# Reshaping an Antibody Interface on ATP Synthase Subunit Delta

The surface this antibody covers is mostly helical: a patch where exposed hydrophobic side chains sit among asparagines and charged residues, with the start of the chain lying alongside. It belongs to the ATP synthase delta subunit of Fructilactobacillus. In bacteria, this subunit helps join the enzyme's catalytic head to its membrane-embedded motor.

The binder is an antibody Fv, a heavy-chain and a light-chain variable domain. Every structure and every binding outcome described here is computed, not measured in a laboratory.

Target sequence: MSLSKLDVAKNYSKALYEALENENSIDKGKADLDAIKIVFDNDPELAAALNGVSLDTQQKETLLNPLIDGATSEYVRNLINMLFDYGRISDLVAVIDEFDKLYNQKNGIVKAEAVTAVPLDEDEKSKLAQSLGKRINAKKVELSTKINPDIIGGVILKSSDVVYDGSIRTKIEQVKRLLLK

Starting antibody: VH: EVQLQESGPSLVKPSQTLSLTCSVTGDSSSSNRLSWIRKFPGNKLEYMGYIFYNGYTYYHPSLKSRISITRDTSKNQHYLQLSSVTTEDTATYYCANGQDDYWGEGTLVTVSA VL: DIVLTQSPATLSVTPGDSVSLSCRASQSIDQILHWYQQKSHESPRLLIKYASELASGIPSRFSGSGSGTDFTLSINSVETEDFGMYFCQQFLQLPPTFGGGTKLEIK

Modelled complex:
């Protein structure tokens, strides 16, 4: 019986977080993991190549070495090496994602998406993040932005479990339902 | 099939450096890691550390100030150095390859004045 | 460090008996636990990986179970070559650690 991908991700991310916490190097490890995640996000075939059977062990090592050499934390380097050693390198991205969830939870960080009809500048993003943070009692809100002209105006704020829809489109649809009754 | 053999002195004096060699022979083309593990009198095992194929190492925190694990890939040899030994370092020393699937025969090292 | 506590320290049995050896972890290690056998004058031999996966070449009378903190190695119908020491090992959290061992001896 093999370990599930989710179980592996949760257990290794927790073990990594605890190791980094004990050495006061959580931010260093976070930065390493963020850099690694970007590489995998930009090259989806990298994960497939590492998990497949077409490359031998030495060829896979050649693909991994830049990721490992780029990491500054010995615990991050050890994680990558250990996942590869046990044939679970395909779980690395899932481990990073679970680490990010744990990191955000421990530091009071909420990630949210702002959907607007027009682009937000950096001042507008900052003010919106501060306003949302006060509303949901978060220490920090990290906003990403998405443009959808179909909302006409206002903003839709999405976080993992919550959607705040203050768009003009939604308000118009609510009025339309009342008139067409 | 992979074969591992530890070699080095069987007697070391306190305060000296213990130096051991692990020779790896056979089919080791898929080996990612080589580990050093020791067994104390009374059957207590301690994982000392390891070295990966890319040269990065891990050391047990209690040994970190006095342990070195290195390798010579051209000779298929790995080396353990443990400095400033005491009688508490008396143990049988093993190297293990792969996912600790293959262990050497072990070599007893006695630290005595 | 994660402490692995093995019990009993010594288990005396007659060939043909079925036995269970216990390993308890001081905190959850999921299924990242391995079992080793070491007979007199031999190097350790891997029996079980990931709590329940039988290593290559190991007889089917050996089995492992458990997850989290409580793990069991079972030997169905002990044979004379099975007497010796049994160790559990965790490799989830660094440093990797071993249990104190269980001696399986003839009654």
């Amino acid at each position: 019986m093999s370990l599930s991908k989710l179980d592996v991700a949760k257990n290794y991310s927790k073990a990594l977080y605890e190791a980094l916490e004990n050495e006061n190097s959580i931010d260093k490890g976070k930065a390493d993991l963020d850099a690694i995640k970007i590489v995998f996000d930009n090259d989806p075939e990298l994960a497939a190549a590492l998990n497949g059977v077409s490359l031998d062990t030495q060829q896979k090592e050649t693909l991994l070495n830049p990721l490992i050499d780029g990491a500054t934390s010995e615990y991050v380097r050890n994680l990558i090496n250990m996942l590869f050693d046990y044939g679970r390198i395909s779980d690395l991205v899932a481990v990073i994602d679970e680490f990010d969830k744990l990191y955000n939870q421990k530091n009071g960080i909420v990630k949210a998406e702002a959907v607007t009809a027009v682009p937000l500048d950096e001042d507008e993003k900052s003010k919106l993040a501060q306003s949302l943070g006060k509303r949901i009692n978060a220490k920090k809100v990290e906003l990403s932005t998405k443009i959808n002209p179909d909302i006409i105006g206002g903003v839709i704020l999405k976080s993992s479990d919550v959607v705040y829809d203050g768009s003009i489109r939604t308000k118009i649809e609510q009025v339309k339902r009342l008139l067409l009754k | 099939e992979v074969q591992l053999q530890e070699s080095g002195p069987s007697l070391v004096k306190p305060s000296q450096t213990l130096s051991l060699t692990c020779s790896v022979t056979g089919d080791s083309s898929s080996s990612n890691r080589l580990s050093w593990i020791r067994k104390f009198p009374g059957n207590k095992l301690e994982y000392m550390g390891y070295i990966f194929y890319n040269g990065y190492t891990y050391y047990h925190p209690s040994l970190k100030s006095r342990i070195s694990i290195t390798r010579d890939t051209s000779k298929n040899q790995h080396y353990l150095q443990l400095s400033s030994v005491t009688t508490e370092d008396t143990a049988t020393y093993y190297c293990a390859n792969g996912q600790d699937d293959y262990w050497g025969e072990g070599t007893l090292v006695t630290v005595s004045a | 460090d994660i402490v692995l506590t093995q019990s009993p320290a010594t288990l005396s049995v007659t060939p043909g008996d079925s036995v269970s050896l216990s390993c308890r972890a001081s905190q959850s290690i999921d299924q990242i636990l391995h079992w080793y056998q070491q007979k007199s004058h031999e190097s350790p031999r891997l029996l079980i990986k990931y709590a329940s996966e039988l290593a290559s070449g190991i007889p089917s009378r050996f089995s492992g179970s458990g997850s989290g903190t409580d793990f069991t190695l079972s030997i169905n119908s002990v044979e004379t070559e099975d007497f010796g020491m049994y160790f559990c090992q965790q490799f989830l959290q660094l440093p990797p650690t071993f249990g104190g061992g269980t001696k399986l001896e003839i009654k």

Residues are numbered sequentially along each chain, not by an antibody scheme. In the starting model, heavy-chain CDR2 lies over the helices, reaching the target's E61, N65, N78, N81 and M82, among others. Heavy-chain R33 forms a salt bridge with the target's D85. Light-chain CDR3 covers the target's N11, Y12, A15, E18 and M82. Each mutant below is compared with the template, the best design so far. Before reading on from each heading, try to guess the result.

## 1. Light-chain F91H

The mutation F91H, in light-chain CDR3, is predicted to be unfavorable for binding, by a large margin. In the template, F91 packs against the target's M82. With H91, the model finds no placement it trusts, so no new contacts can be read. A likely reason is that histidine is more polar than phenylalanine and suits a hydrophobic methionine less well. The template stays unchanged.

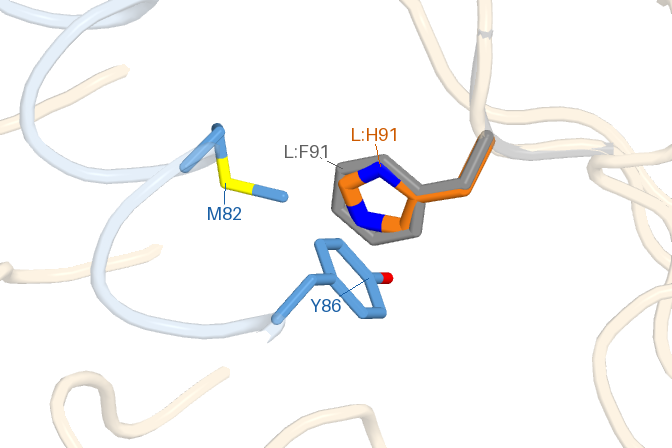
Light-chain F91H laid onto the template's pose, with the old side chain gray, the new one orange, and the target's M82 and Y86 blue. Throughout, dashed lines are the polar contacts of just the one model drawn; the text follows the consensus of the predictions, so the two can differ.

## 2. Light-chain L92N

It seems that the L92N mutant, changed at the neighboring CDR3 position, binds the target far less strongly than the template, as modelled. L92 nestles against the target's N11, Y12 and A15. The mutant has no reliable predicted pose, so what N92 would touch is unknown. Asparagine probably gives up hydrophobic contact with Y12 and A15 that leucine supplies. The template is kept.

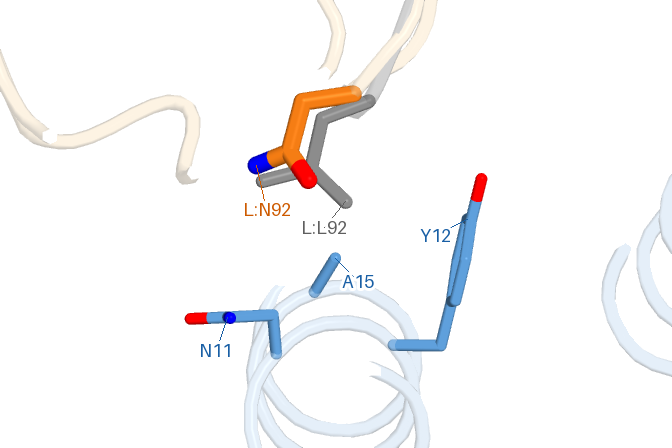
Light-chain L92N laid onto the template's pose, beside the target's N11, Y12 and A15.

## 3. Heavy-chain N54I

Prediction for the binder: N54I, in heavy-chain CDR2, makes it bind the target much worse. N54 hydrogen-bonds to the target's N81. The model cannot settle the mutant on the surface with confidence. Isoleucine's side chain cannot form hydrogen bonds, so the loss of that polar pairing is a plausible cause. The template does not change.

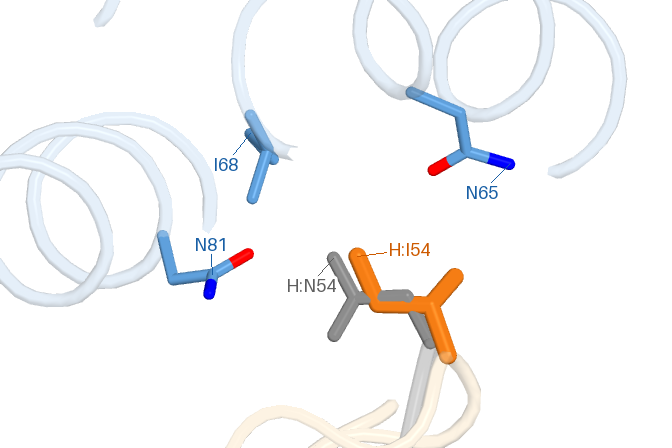
Heavy-chain N54I laid onto the template's pose, near the target's N65, I68 and N81.

## 4. Heavy-chain Y50T

All told, the Y50T mutant is predicted to bind the target more weakly. In the template, this heavy-chain CDR2 tyrosine hydrogen-bonds to the target's N78 and packs on M82. The mutant's pose is too uncertain to show what T50 does instead. Threonine keeps a hydroxyl but is much smaller and has no ring, so it probably cannot cover the same ground. The template carries on as before.

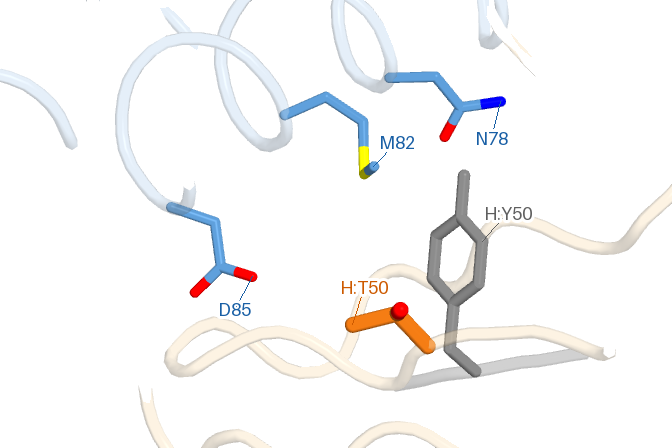
Heavy-chain Y50T, with the target's N78, M82 and D85.

## 5. Light-chain Q93F

The mutation Q93F, in light-chain CDR3, is predicted to be favorable for binding. Q93 hydrogen-bonds to the target's E18. F93 gives up that bond and packs against K14, A15 and E18 instead, while the neighboring light-chain L94 gains packing on the target's Y75. The larger aromatic side chain likely buries more surface here than glutamine does. Q93F is carried forward, and the template now has F93.

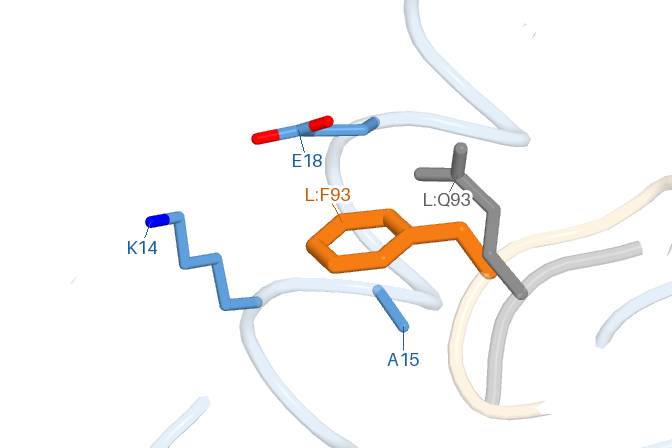
Light-chain Q93F, with the target's K14, A15 and E18.

## 6. Light-chain Q31L

It seems that the Q31L mutant, altered in light-chain CDR1, binds the target about as strongly as the template, according to the model. Q31 packs on the target's L3, near the start of its chain. L31 holds no lasting contact with the target. The near-equal result suggests that this glutamine's contact contributes little. With no gain predicted, Q31L is not adopted.

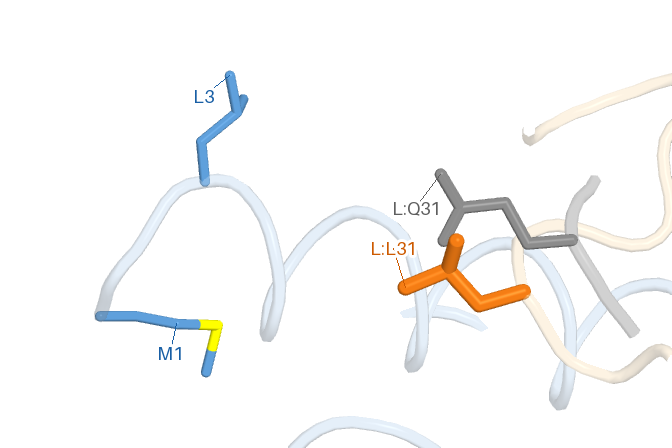
Light-chain Q31L, with the target's M1 and L3.

## 7. Heavy-chain F52Q

Prediction for the binder: F52Q, in heavy-chain CDR2, makes it bind the target much worse. F52 rests against the target's N81 and M82. Once it becomes glutamine, the predicted arrangement is no longer dependable, and no replacement contacts can be named. Glutamine is polar and lacks an aromatic ring, which probably makes it a poorer partner for M82. The template keeps F52.

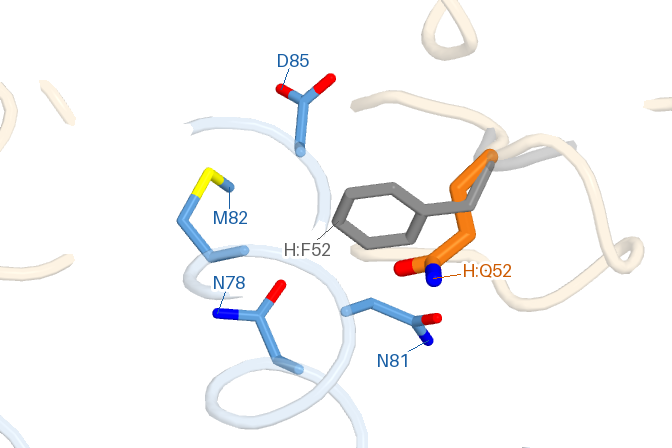
Heavy-chain F52Q laid onto the template's pose, around the target's N78, N81, M82 and D85.

## 8. Heavy-chain Y56L

All told, the Y56L mutant is predicted to bind the target far more weakly. Y56, also in heavy-chain CDR2, does two jobs: it packs on the target's I68 and R77, and it hydrogen-bonds to D69. The mutant yields no trustworthy pose. Leucine is still hydrophobic, but it has neither the ring nor the hydroxyl, so it probably cannot fill both roles. The template keeps Y56.

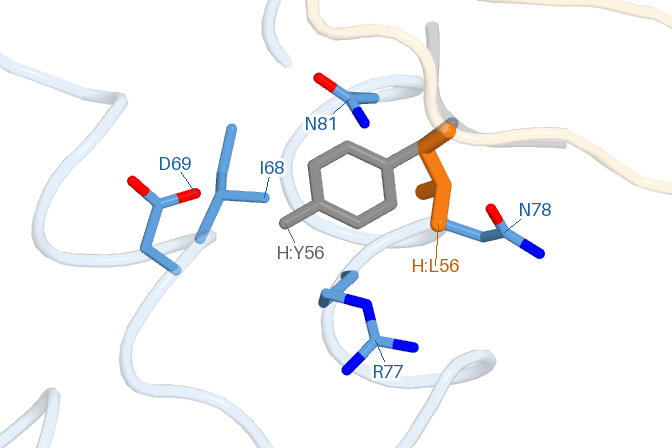
Heavy-chain Y56L, with the target's I68, D69, R77, N78 and N81.

## 9. Heavy-chain Y58L

The mutation Y58L, near the end of heavy-chain CDR2, is predicted to be favorable for binding. Y58 makes only marginal contact with the target's N78. L58 packs on both Y75 and N78. Leucine's compact hydrophobic side chain appears to suit this spot beside Y75 better than tyrosine does. Y58L is carried forward, so the template now combines light-chain F93 with heavy-chain L58.

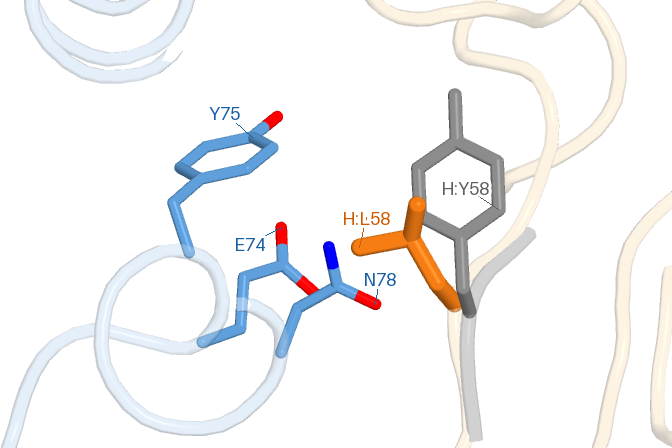
Heavy-chain Y58L, with the target's E74, Y75 and N78.

## 10. Heavy-chain Q99R

It seems that the Q99R mutant, changed in heavy-chain CDR3, binds the target far less strongly than the template, as computed. Q99's side chain hydrogen-bonds to the backbone of the target's D85 and packs on Y86, and R99 does both as well. The one listed loss is elsewhere, where light-chain I32 no longer packs on the target's L3. These contacts do not explain so large a drop, and its cause stays open. The template keeps Q99.

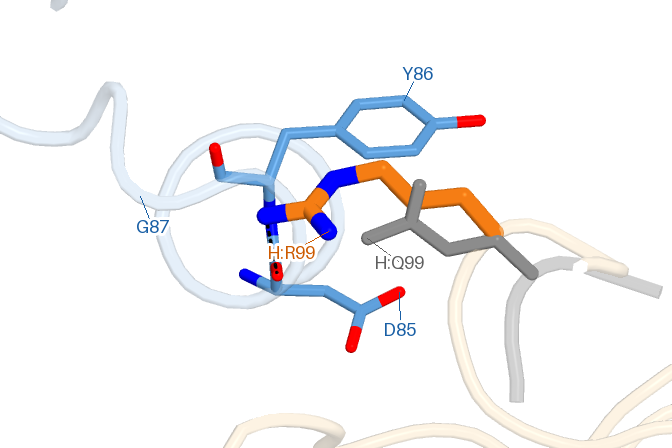
Heavy-chain Q99R, with the target's D85, Y86 and G87.

## 11. Heavy-chain F52Q, on the newer template

Prediction for the binder: F52Q makes it bind the target much worse. This is the same mutation as in section 7, now made alongside light-chain F93 and heavy-chain L58. F52 still packs on the target's N81 and M82, and the mutant again lacks a believable pose. The loss of a hydrophobic aromatic side chain beside M82 remains the likeliest reason. The template is unchanged.

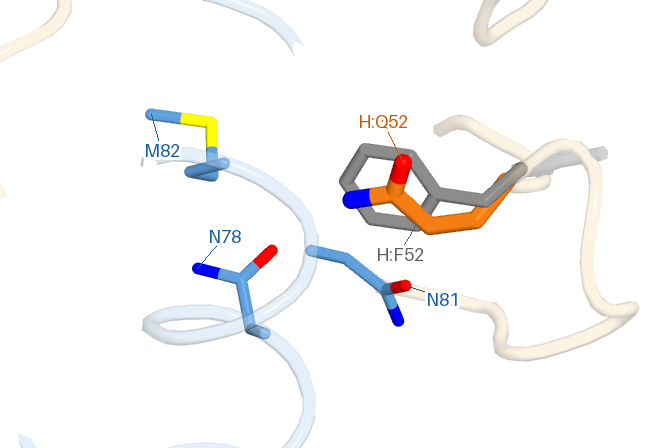
Heavy-chain F52Q laid onto the newer template's pose, with the target's N78, N81 and M82.

## 12. Heavy-chain Y56D

All told, the Y56D mutant is predicted to bind the target far more weakly. The template's Y56 still packs on the target's I68 and R77 and hydrogen-bonds to D69. For D56, the model commits to no clear pose. Whereas leucine at this position keeps hydrophobic character, aspartate keeps polarity. Neither has tyrosine's ring, a shared lack that may explain both results. Y56 remains in the template.

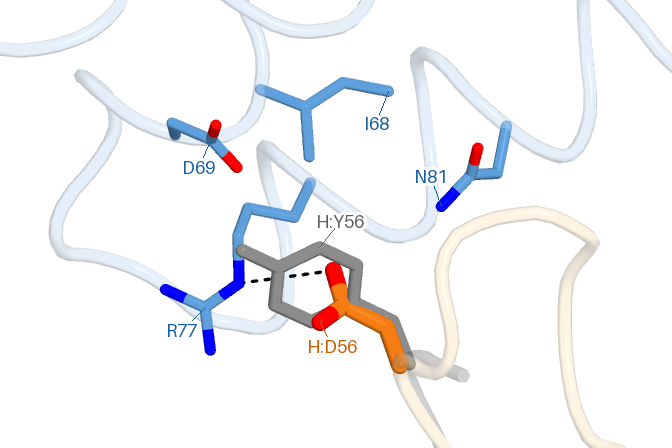
Heavy-chain Y56D, with the target's I68, D69, R77 and N81.

## 13. Heavy-chain Y50T, on the newer template

The mutation Y50T is predicted to be unfavorable for binding, this time by a large margin. Section 4 tries the same mutation on the starting antibody. In the newer template, Y50 both hydrogen-bonds to and packs on the target's N78. The mutant's placement is again unresolved. Threonine's smaller, ringless side chain is still the simplest explanation, though the contacts do not show why the predicted loss is larger here. Y50 stays.

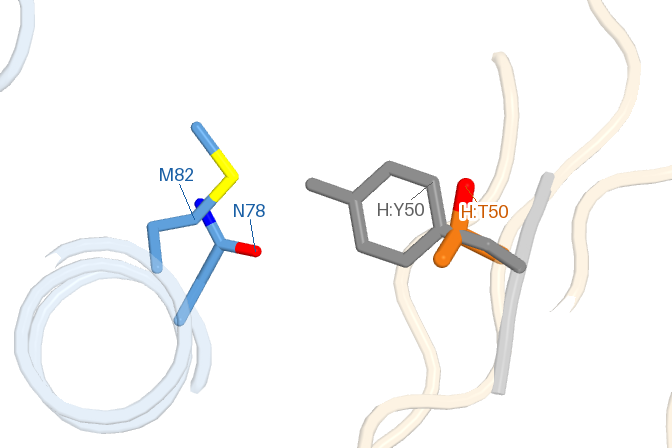
Heavy-chain Y50T laid onto the newer template's pose, with the target's N78 and M82.

## 14. Heavy-chain Y53V

It seems that the Y53V mutant, another heavy-chain CDR2 change, binds the target far less strongly than the template, in the model's estimate. Y53 packs on the target's E61 and F84 and hydrogen-bonds to N65. No firm pose emerges for V53. Valine is small and has neither a ring nor a hydroxyl, so it probably cannot replace this set of contacts. The template keeps Y53.

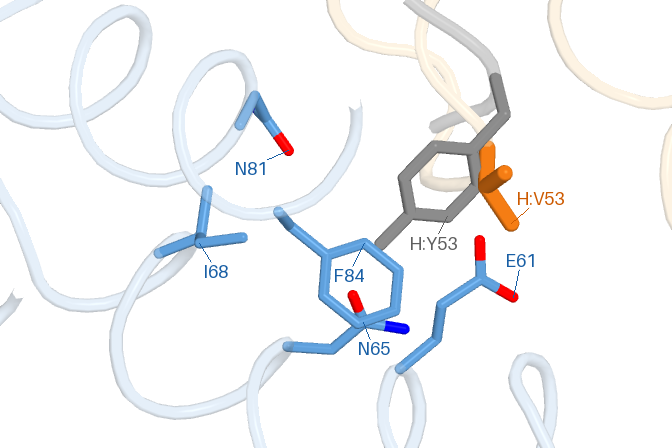
Heavy-chain Y53V, with the target's E61, N65, I68, N81 and F84.

## 15. Heavy-chain Y53R

Prediction for the binder: Y53R makes it bind the target much worse. Here the new contacts can be read. R53 packs on the target's E61 and forms a salt bridge with it, but Y53's contacts with F84 and N65 are gone.

The surroundings shift too. Heavy-chain Y50 trades its hydrogen bond to N78 for one to D85, heavy-chain N54 gains one to N65, and light-chain Q27 gains one to K14. Heavy-chain N32 stops packing on D85, and L58 stops packing on Y75. The added charge pairing probably does not make up for losing the tyrosine ring. The template stands.

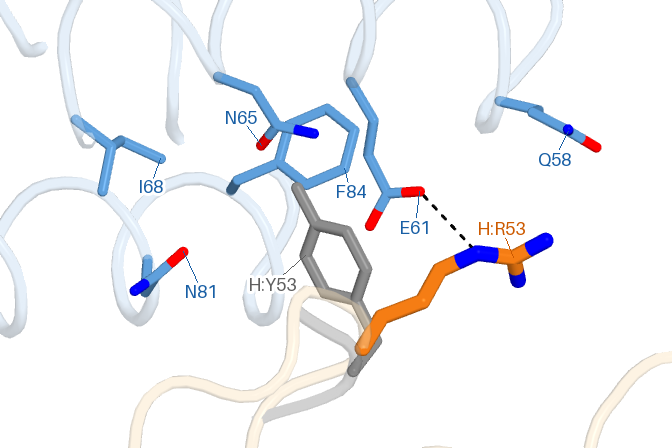
Heavy-chain Y53R, with the target's Q58, E61, N65, I68, N81 and F84.

## The final antibody

The best design is the starting antibody with light-chain Q93F and heavy-chain Y58L. It is predicted to bind far more strongly than the start, and its modelled interface carries moderate confidence.

Final antibody: VH: EVQLQESGPSLVKPSQTLSLTCSVTGDSSSSNRLSWIRKFPGNKLEYMGYIFYNGYTLYHPSLKSRISITRDTSKNQHYLQLSSVTTEDTATYYCANGQDDYWGEGTLVTVSA VL: DIVLTQSPATLSVTPGDSVSLSCRASQSIDQILHWYQQKSHESPRLLIKYASELASGIPSRFSGSGSGTDFTLSINSVETEDFGMYFCQQFLFLPPTFGGGTKLEIK

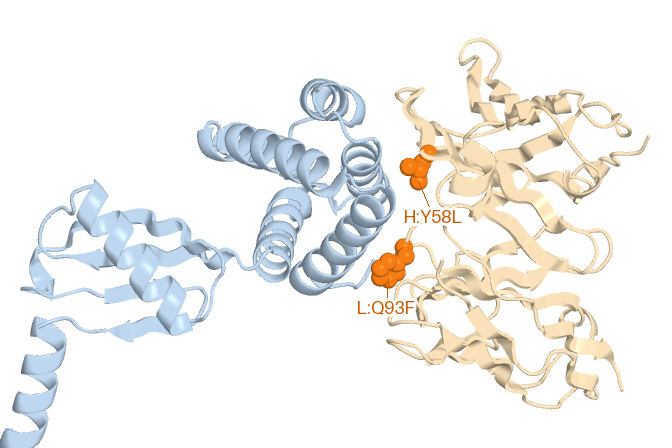
The whole final complex, with the target pale blue, the antibody pale orange, and the side chains that differ from the start shown as orange spheres.

## What this target wants from a binder

The predictions favor a heavy-chain CDR2 rich in aromatic side chains. Positions 50, 53 and 56 each favor tyrosine, whose ring can pack while its hydroxyl offers polarity. Threonine at 50, leucine or aspartate at 56, and valine or arginine at 53 all fare worse. Position 52 favors phenylalanine over glutamine beside the target's N81 and M82. Position 54 favors asparagine, which can pair with N81, over isoleucine. Position 58 favors leucine, which reaches Y75, over tyrosine.

In light-chain CDR3, the predictions favor hydrophobic side chains: phenylalanine at 91 near M82, leucine at 92 near Y12 and A15, and phenylalanine at 93 over K14, A15 and E18. Light-chain position 31 seems tolerant, at least of leucine.

Two cautions follow. A new salt bridge is not a reliable trade for a well-packed tyrosine, as heavy-chain Y53R suggests. And keeping the same local contacts does not guarantee the same outcome: heavy-chain position 99 favors glutamine over arginine for reasons the model's contacts leave unclear. The salt bridges from heavy-chain R33 to D85 and from K64 to E74 persist in the final model, but no mutation tests them, so their importance remains an assumption.